The target is a PepSY domain-containing protein from Actinomycetaceae, and the sequence used here may be just one domain of it. The site runs along a helix and onto the neighbouring strands and loops.

Target sequence: MSWPHISVEIDQSHTIKTIISGLTTYLEAPTLAEARQKASAYIGQYATKLGRTLTVKVSDPEGKWTIKVAPDGTVSGLPTVKRSFFARKRSRHAR

The binder is a 119-residue nanobody, which starts as: QVKLQESGGGLVQPGESLTLSCAVSVRISSLSSLGWYRQAPGKQREMVASITSSGSTSYLDSVKGRFTVSRDNTKNTVKLQMNSLKPEDTAIYYCNAALFEGWSTENYWGQGTQVTVSS

A model of the two together, with the target as the first chain:
């Protein structure tokens, strides 16, 4: 379940530090959006080798998440909750 | 919807080259990335190469130095130049397009073109 241990850190310069079971690889991208895409593609290659979707702990300048990366690079496991709660400051909302 | 149509596959001998091309039905500048995946018999589909709107590329380790992905925004195409082909490169090659928002992805696929490298 928890193996392999995979983490990705993207810094302010968009350097991608990927750690898979203690083995570190560095990648580079010109923007945060492209860094996320490149990281996802790289982890997808490992998912293909293992024949399953992988759980990855990610950290970037905008936050931290636990995501799942499928062999085709598709990312899931992110919350799909509406973000409007913060932006609207509604006093009454169920949700 | 985004339609992708591959061409350029075929049968070649080891060491030869092929160029795959993919026509895309929308402006490719509106997509987050374009690329190529492949699937050999009995195996899962795997990423081969990808290219972003800024031109940043990623490659499967086993094809680095042999394959080159490129895009032409004017012709709305993405290409894969495959040099020094090996029998293990035999697969159906699929053009892929992706839209990213944050870490979330949406993928679009072509129907595939066969590449066969005889042993």
């Amino acid at each position: 379940m928890s193996w392999p241990h995979i983490s990705v850190e993207i810094d302010q310069s968009h350097t991608i530090k990927t750690i898979i079971s203690g083995l570190t690889t560095y990648l580079e991208a010109p923007t945060l959006a492209e860094a996320r895409q490149k990281a996802s593609a790289y982890i997808g290659q490992y998912a293909t080798k293992l024949g399953r979707t992988l759980t990855v702990k990610v950290s970037d300048p905008e936050g931290k998440w636990t995501i799942k990366v499928a062999p085709d690079g598709t990312v899931s496991g992110l919350p799909t909750v509406k973000r409007s709660f913060f932006a609207r400051k509604r006093s009454r909302h169920a949700r | 919807q985004v339609k992708l149509q591959e061409s350029g596959g075929g049968l070649v001998q080891p060491g030869e080259s092929l160029t795959l091309s993919c026509a895309v039905s929308v402006r490719i500048s509106s997509l987050s990335s374009l690329g190529w995946y492949r699937q050999a018999p009995g195996k899962q589909r795997e990423m081969v190469a990808s290219i972003t709107s800024s031109g940043s590329t990623s490659y499967l380790d086993s094809v680095k130095g042999r394959f080159t992905v490129s895009r032409d925004n004017t012709k709305n195409t993405v290409k894969l130049q495959m040099n020094s082909l090996k029998p293990e490169d035999t697969a159906i090659y699929y053009c892929n397009a992706a839209l990213f928002e944050g870490w979330s992805t949406e993928n679009y696929w072509g129907q595939g073109t066969q590449v066969t490298v005889s042993s």

All structures and binding effects described here are computer predictions, not measurements. Residues are numbered sequentially along each chain, without an antibody numbering scheme.

At the start, the binder's CDR3 loop sets Trp103 among the target's Ile10, Arg36, Ala39, Val58, Trp65, Ile67 and Leu78, and rests Phe100 on target Gln37. In CDR2, Thr52 and Ser54 hydrogen-bond to target Glu34, while framework residues Tyr37 and Trp109 meet target Asp72. Each candidate makes substitutions in the baseline, the best binder design so far, and is compared with it.

Here T105E is examined. Predicted binding to the target is diminished by it, so the starting design remains the baseline. Thr105 in CDR3 only grazes the target's Gly73, Thr74 and Val75. With glutamate there is no reliable model of the complex to inspect, though a longer, charged side chain may be a poor match for this uncharged stretch.

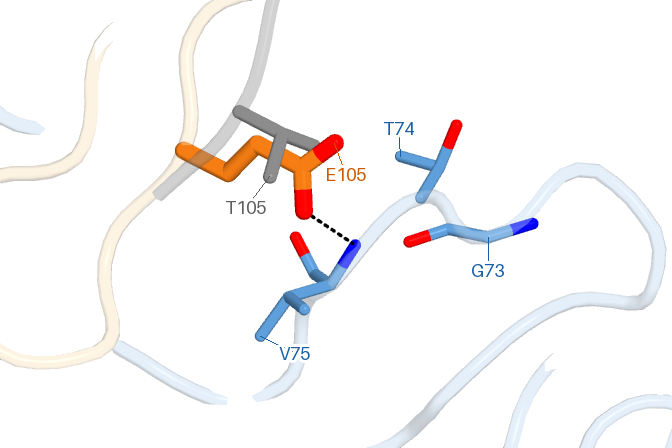
T105E, with the old side chain in gray, the new one in orange, and target residues Gly73, Thr74 and Val75 in blue. Here and below, any dashes link polar atoms that lie close in one sampled model; only those that persist from model to model count as bonds in the text.

The predicted binding verdict for T52S in the binder: about steady. Serine keeps threonine's hydroxyl and drops its methyl group, and the hydrogen bond from this CDR2 position to target Glu34 gives way to faint contact with Glu34 and Gln37. That bond therefore seems dispensable. The baseline is unchanged.

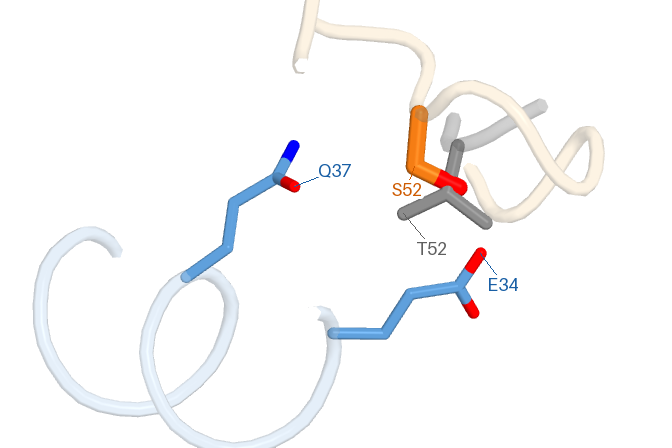
T52S beside target residues Glu34 and Gln37.

Our model suggests that W103I with S104V greatly hinders recognition of the target, and neither is kept. Trp103 fills a largely hydrophobic pocket and hydrogen-bonds to target Asp60, whereas its CDR3 neighbour Ser104 just brushes target Leu78. The candidate cannot be placed with confidence. Losing the large ring is the likelier cause, but the pair does not separate the two effects.

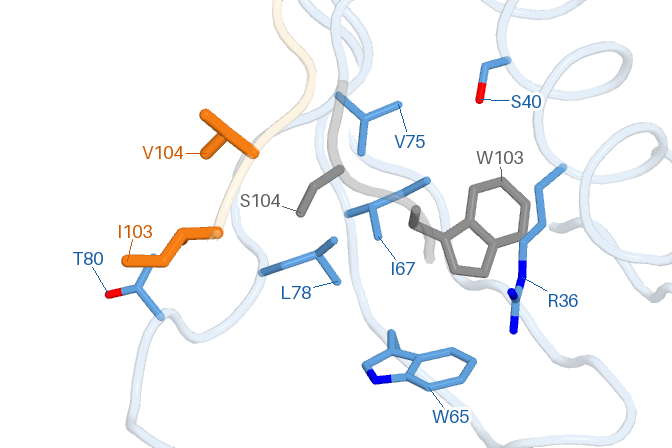
W103I and S104V laid onto the baseline pose, with target residues including Arg36, Trp65, Ile67 and Leu78.

A note on S58R: predicted binding goes down sharply, and the baseline stands. Ser58 in CDR2 makes glancing contact with target Lys38. Arginine would bring a long, positive side chain close to that positive lysine, so repulsion is plausible, although no dependable pose is available to confirm it.

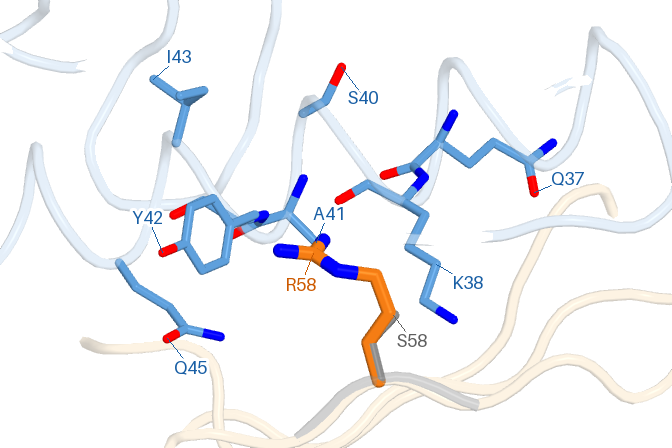
S58R overlaid on the baseline pose near target Lys38, Ala41, Tyr42 and Gln45.

The next candidate is T105D, and computed binding is diminished by it. Threonine's light touch on target Gly73, Thr74 and Val75 gives way to an uncertain pose, so threonine stays. Since the shorter aspartate fares poorly just as glutamate does, charge may matter more than length for these two.

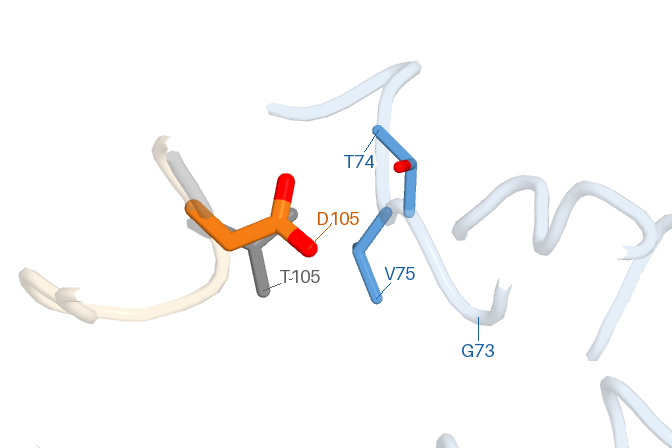
T105D laid onto the baseline pose beside target Gly73, Thr74 and Val75.

For S33A together with S58L, the modelled binding verdict is improved, and this becomes the baseline. In CDR1, Ala33 packs against target Gln37, which serine hardly reached. In CDR2, Leu58 trades a marginal contact with target Lys38 for packing against Ala41 and Tyr42, a helix surface suited to a nonpolar side chain.

Elsewhere, binder Ser53 and Ser56 gain hydrogen bonds to target Glu34 and Lys38 respectively, and binder Leu99 meets target Phe85. The credit cannot be assigned to either substitution alone.

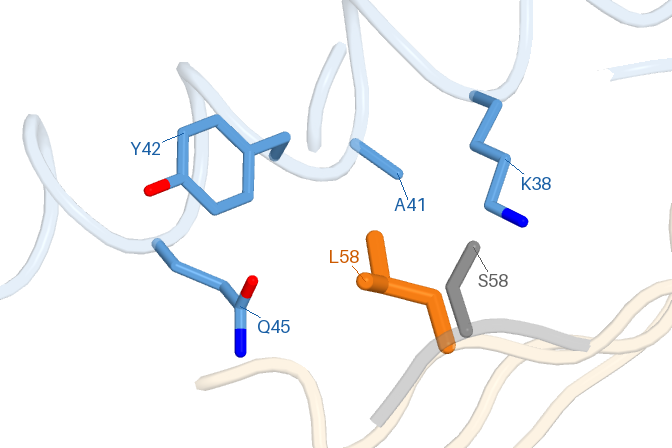
S58L with target residues Lys38, Ala41, Tyr42 and Gln45.

Our model suggests that E106Y has little effect on recognition of the target, so it is not adopted. Glu106 in CDR3 lies against target Arg83, while tyrosine finds no lasting partner. Contacts from binder Leu99 to target Phe85 and from binder Trp103 to target Ala39 also disappear, which suggests that none of these carries much weight.

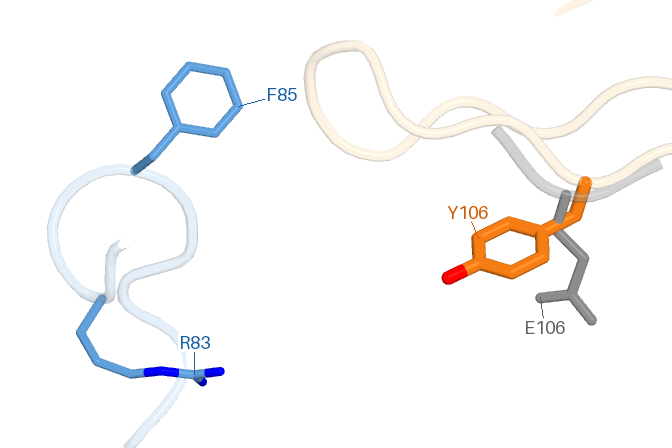
E106Y near target residues Arg83 and Phe85.

On S53Y combined with W103E: expected binding goes far down, and both are discarded. The pair replaces a CDR2 serine that hydrogen-bonds to target Glu34 and puts a charge where tryptophan occupied the hydrophobic pocket. No trustworthy pose results. Burying glutamate is probably costly, though the bulky tyrosine could contribute too.

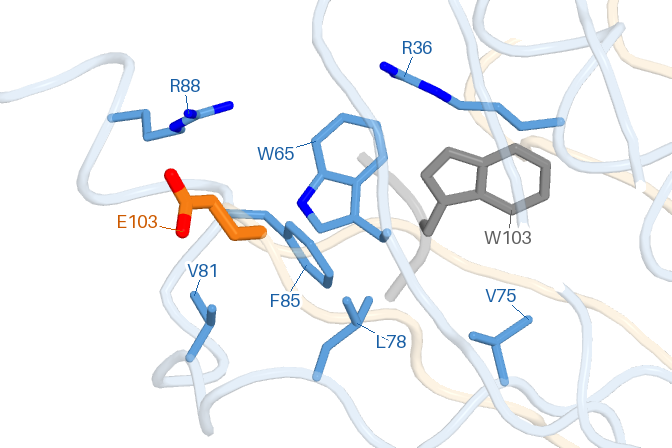
W103E superimposed on the baseline pose, with target Arg36, Trp65, Val75 and Leu78.

Here T105S is examined. Predicted binding is enhanced by it, and it joins the baseline. By this stage Thr105 both hydrogen-bonds to the backbone of target Val75 and packs against that residue. Serine keeps the hydrogen bond, and binder Phe100 now reaches Val75.

Removing the methyl group may let CDR3 settle more comfortably. The gain comes even though binder Leu99 leaves target Phe85 and binder Glu101 loses a salt bridge to target Arg88.

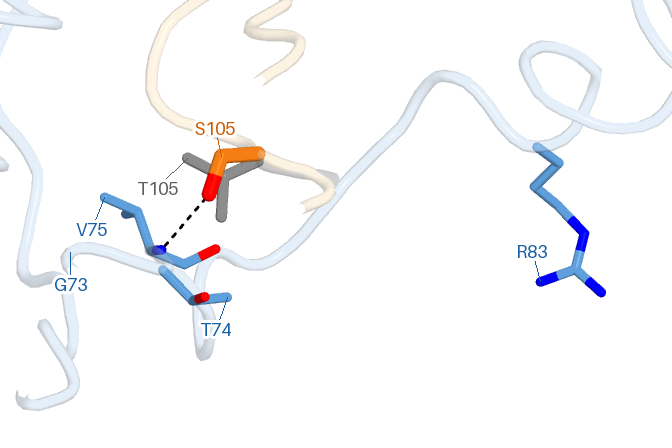
T105S with target residues Gly73, Thr74, Val75 and Arg83.

The computed verdict on S105W: binding is much worsened, and serine stays. Tryptophan gives up the hydrogen bond to target Val75 and leans on Gln37, Ser40 and Gly73, and the binder shifts its pose. Binder Gln44 and Ser50 gain contacts with target Pro71 and Gln37, but binder Ser32, Ser56 and Leu58 lose theirs with Gln37, Lys38 and Tyr42 respectively. The ring appears too large to fit without disturbing the rest.

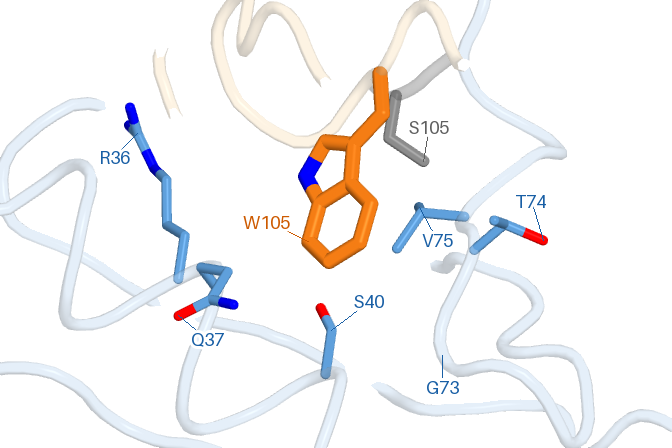
S105W among target residues Gln37, Ser40, Gly73 and Val75.

Our model suggests that T52D enhances recognition of the target, making this candidate the baseline. Threonine hydrogen-bonded to target Glu34, whereas aspartate forms a salt bridge with target Lys38 and packs against it and Pro30. The salt bridge may outweigh the cost of sitting near the similarly charged Glu34.

The surroundings adjust as well. Binder Ser54 exchanges its hydrogen bonds to Glu34 for contact with Pro30, binder Ser53 adds a backbone hydrogen bond to Glu34, and binder Ala33 renews its packing against target Gln37.

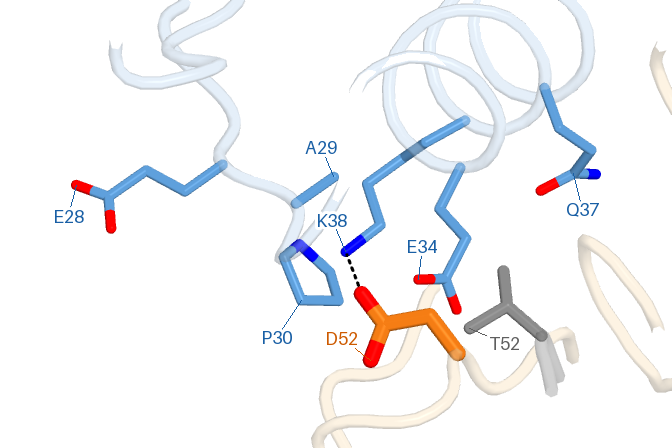
T52D with target residues Pro30, Glu34 and Lys38.

A note on S105W, now tried on the Asp52 baseline: predicted binding goes down steeply, and it is again left out. Tryptophan hydrogen-bonds to target Gln37 and presses against Gln37, Ser40 and Val75, but serine's bond to the Val75 backbone is gone. Binder Ser32 also loses Gln37, and binder Phe100 loses Ser40, consistent with the ring crowding out its neighbours.

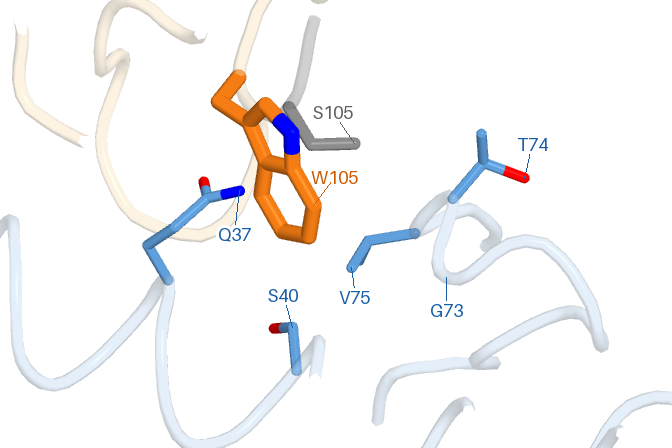
S105W beside target residues Gln37, Ser40, Thr74 and Val75.

With S54V, modelled binding to the target is essentially unaffected, and the baseline keeps serine. Both side chains rest on target Pro30 from CDR2, while binder Leu58 loses touch with target Ala41 in the candidate. Ser54 no longer hydrogen-bonds to target Glu34, which may be why its hydroxyl can be spared.

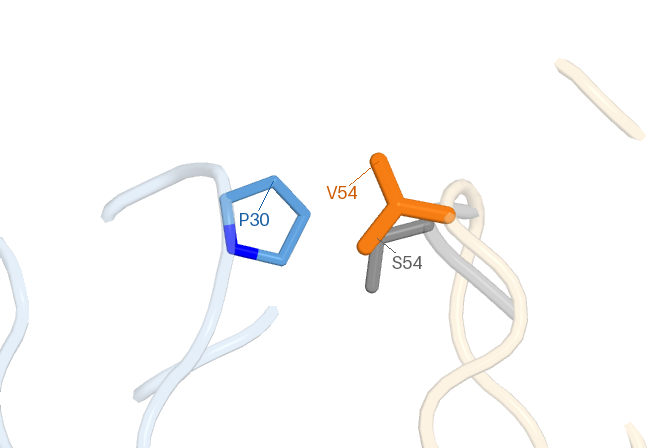
S54V next to target residue Pro30.

The predicted binding verdict for G102D: worsened, so glycine is retained. Gly102 in CDR3 scarcely meets target Arg36. Aspartate places a negative charge near target Glu62, and binder Ala98 loses contact with target Gln37. Repulsion is a reasonable explanation, and the loop may also miss glycine's flexibility.

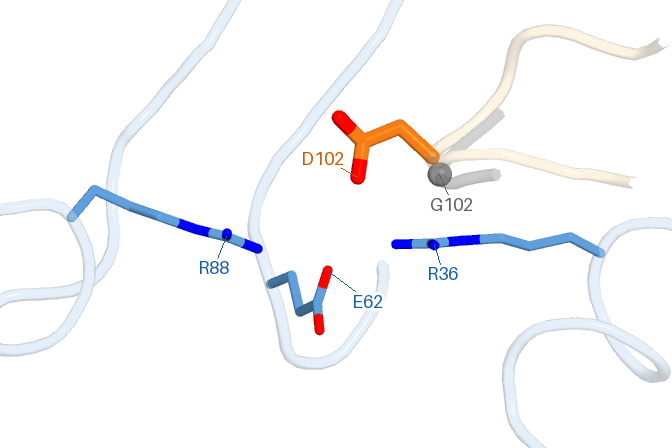
G102D with target residues Arg36, Glu62 and Arg88.

Our model suggests that S56W severely hinders recognition of the target, and the baseline holds. Ser56 in CDR2 hydrogen-bonds to target Lys38, but tryptophan only skims Lys38 and Glu28. Binder Ser32 and Ala98 also come away from target Gln37, and binder Asn107 loses its hydrogen bond to target Thr74. Bulk here seems to unsettle contacts in the other loops.

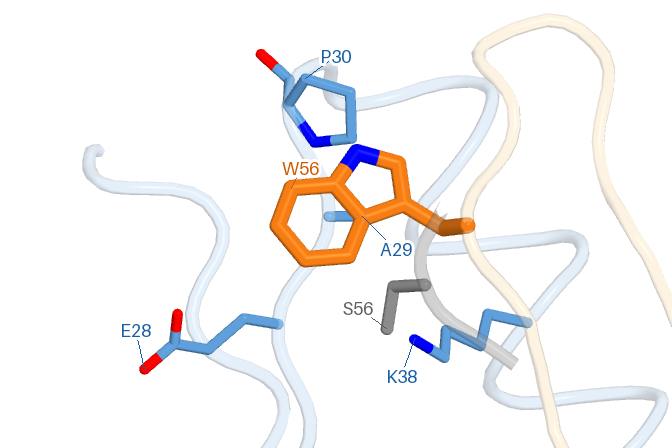
S56W near target residues Glu28, Ala29, Pro30 and Lys38.

As for W103T, computed binding goes down heavily, and tryptophan stays. Threonine is presumably too small to span the target's Ile10, Arg36, Val58, Trp65 and Ile67 while reaching Asp60, and the candidate has no convincing pose. Because this substitution comes alone, it shows that replacing Trp103 is enough to cause a large predicted loss.

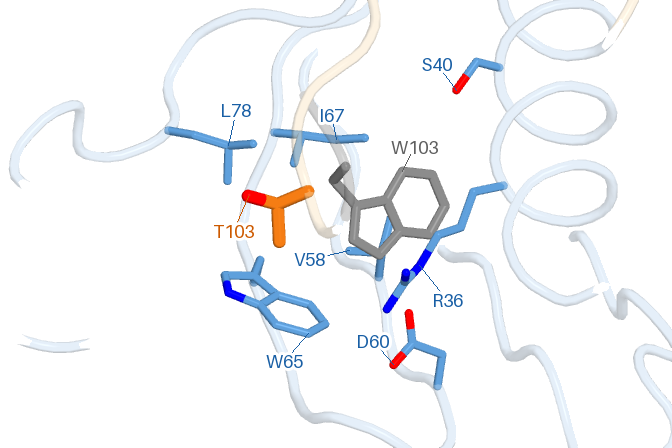
W103T laid onto the baseline pose among target Arg36, Val58, Asp60, Trp65 and Ile67.

Here A33Q and W103N are examined together. Predicted binding is greatly diminished, and neither is carried forward. Glutamine adds bulk where Ala33 sits against target Gln37, and asparagine offers a small polar group to tryptophan's pocket. The binder's placement is left uncertain. Given W103T, losing the ring could account for the result, so the effect of A33Q itself is unknown.

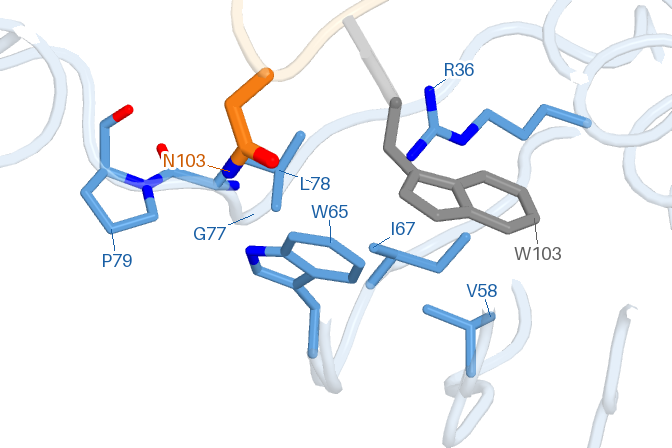
W103N overlaid on the baseline pose with target Arg36, Val58, Trp65 and Ile67.

The modelled verdict on F100L: binding is worsened, and phenylalanine remains. Phe100 in CDR3 spans the target's Arg36, Gln37, Ser40 and Val75, while leucine reaches only Arg36 and Gln37. Binder Ser105 loses its hydrogen bond to Val75, and binder Ser32 leaves Gln37. A new salt bridge from binder Asp61 to target Lys49 and contact from binder Trp103 to target Ala39 apparently do not compensate.

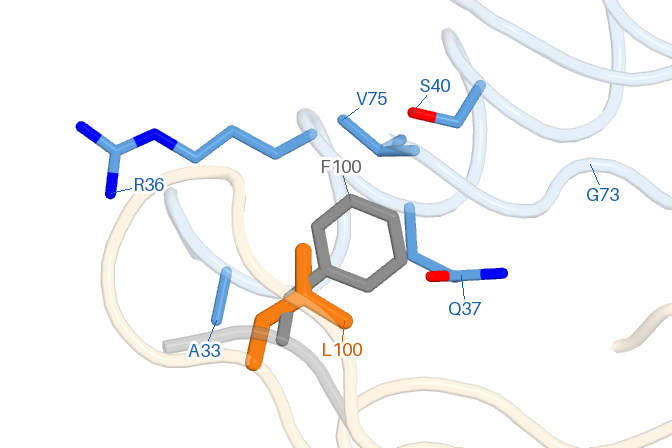
F100L with target residues Arg36, Gln37, Ser40 and Val75.

Our model suggests that F100I leaves recognition of the target about the same, so the baseline does not change. Like leucine, isoleucine keeps target Arg36 and Gln37 and gives up Ser40 and Val75, so those losses alone cannot explain leucine's result. Isoleucine adds contact with target Ala33 and preserves binder Ser105's hydrogen bond, which may make the difference, although binder Leu58 slips off target Ala41.

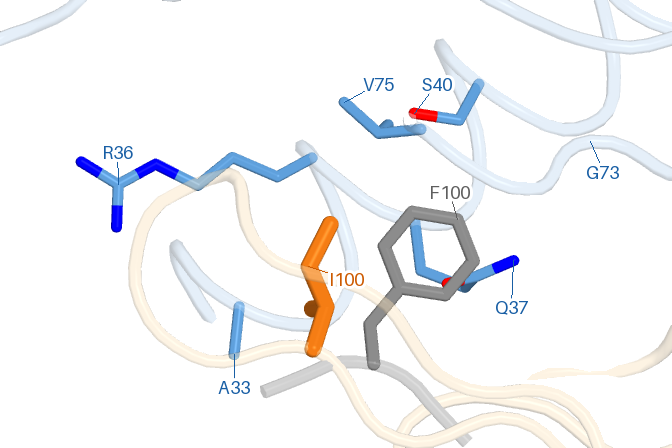
F100I with target residues Ala33, Arg36, Gln37 and Val75.

The best design overall carries S33A, T52D, S58L and T105S. It is predicted to bind far better than the starting nanobody, and its interface is modelled with confidence.

Final sequence: QVKLQESGGGLVQPGESLTLSCAVSVRISSLSALGWYRQAPGKQREMVASIDSSGSTLYLDSVKGRFTVSRDNTKNTVKLQMNSLKPEDTAIYYCNAALFEGWSSENYWGQGTQVTVSS

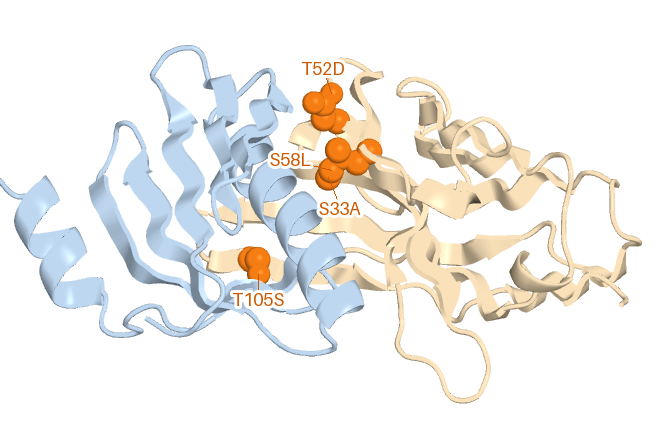
The whole final complex, with the target in pale blue, the binder in pale orange, and side chains that differ from the start as orange spheres.

The predictions favor, above all, tryptophan at binder position 103, filling the target pocket of Ile10, Arg36, Val58, Trp65 and Ile67 and hydrogen-bonding to Asp60. Nearby, position 100 does best with phenylalanine or isoleucine, and position 105 with a small serine that bonds to the backbone of target Val75.

Along the target helix, they favor a binder aspartate at 52 and serine at 56 to engage target Lys38, with serine at 53 for target Glu34. Binder Ala33 and Leu58, favored as a pair, cover target Gln37 and the Ala41 and Tyr42 patch. Binder Tyr37, Met47, Tyr59, Asn107 and Trp109 supply further contacts, though no substitution tests them, while positions 54 and 106 tolerate the changes tried.

In the binder, the predictions argue against replacing Trp103, putting tryptophan at 56 or 105, adding acidic side chains at 102 or 105, and using arginine at 58 or leucine at 100.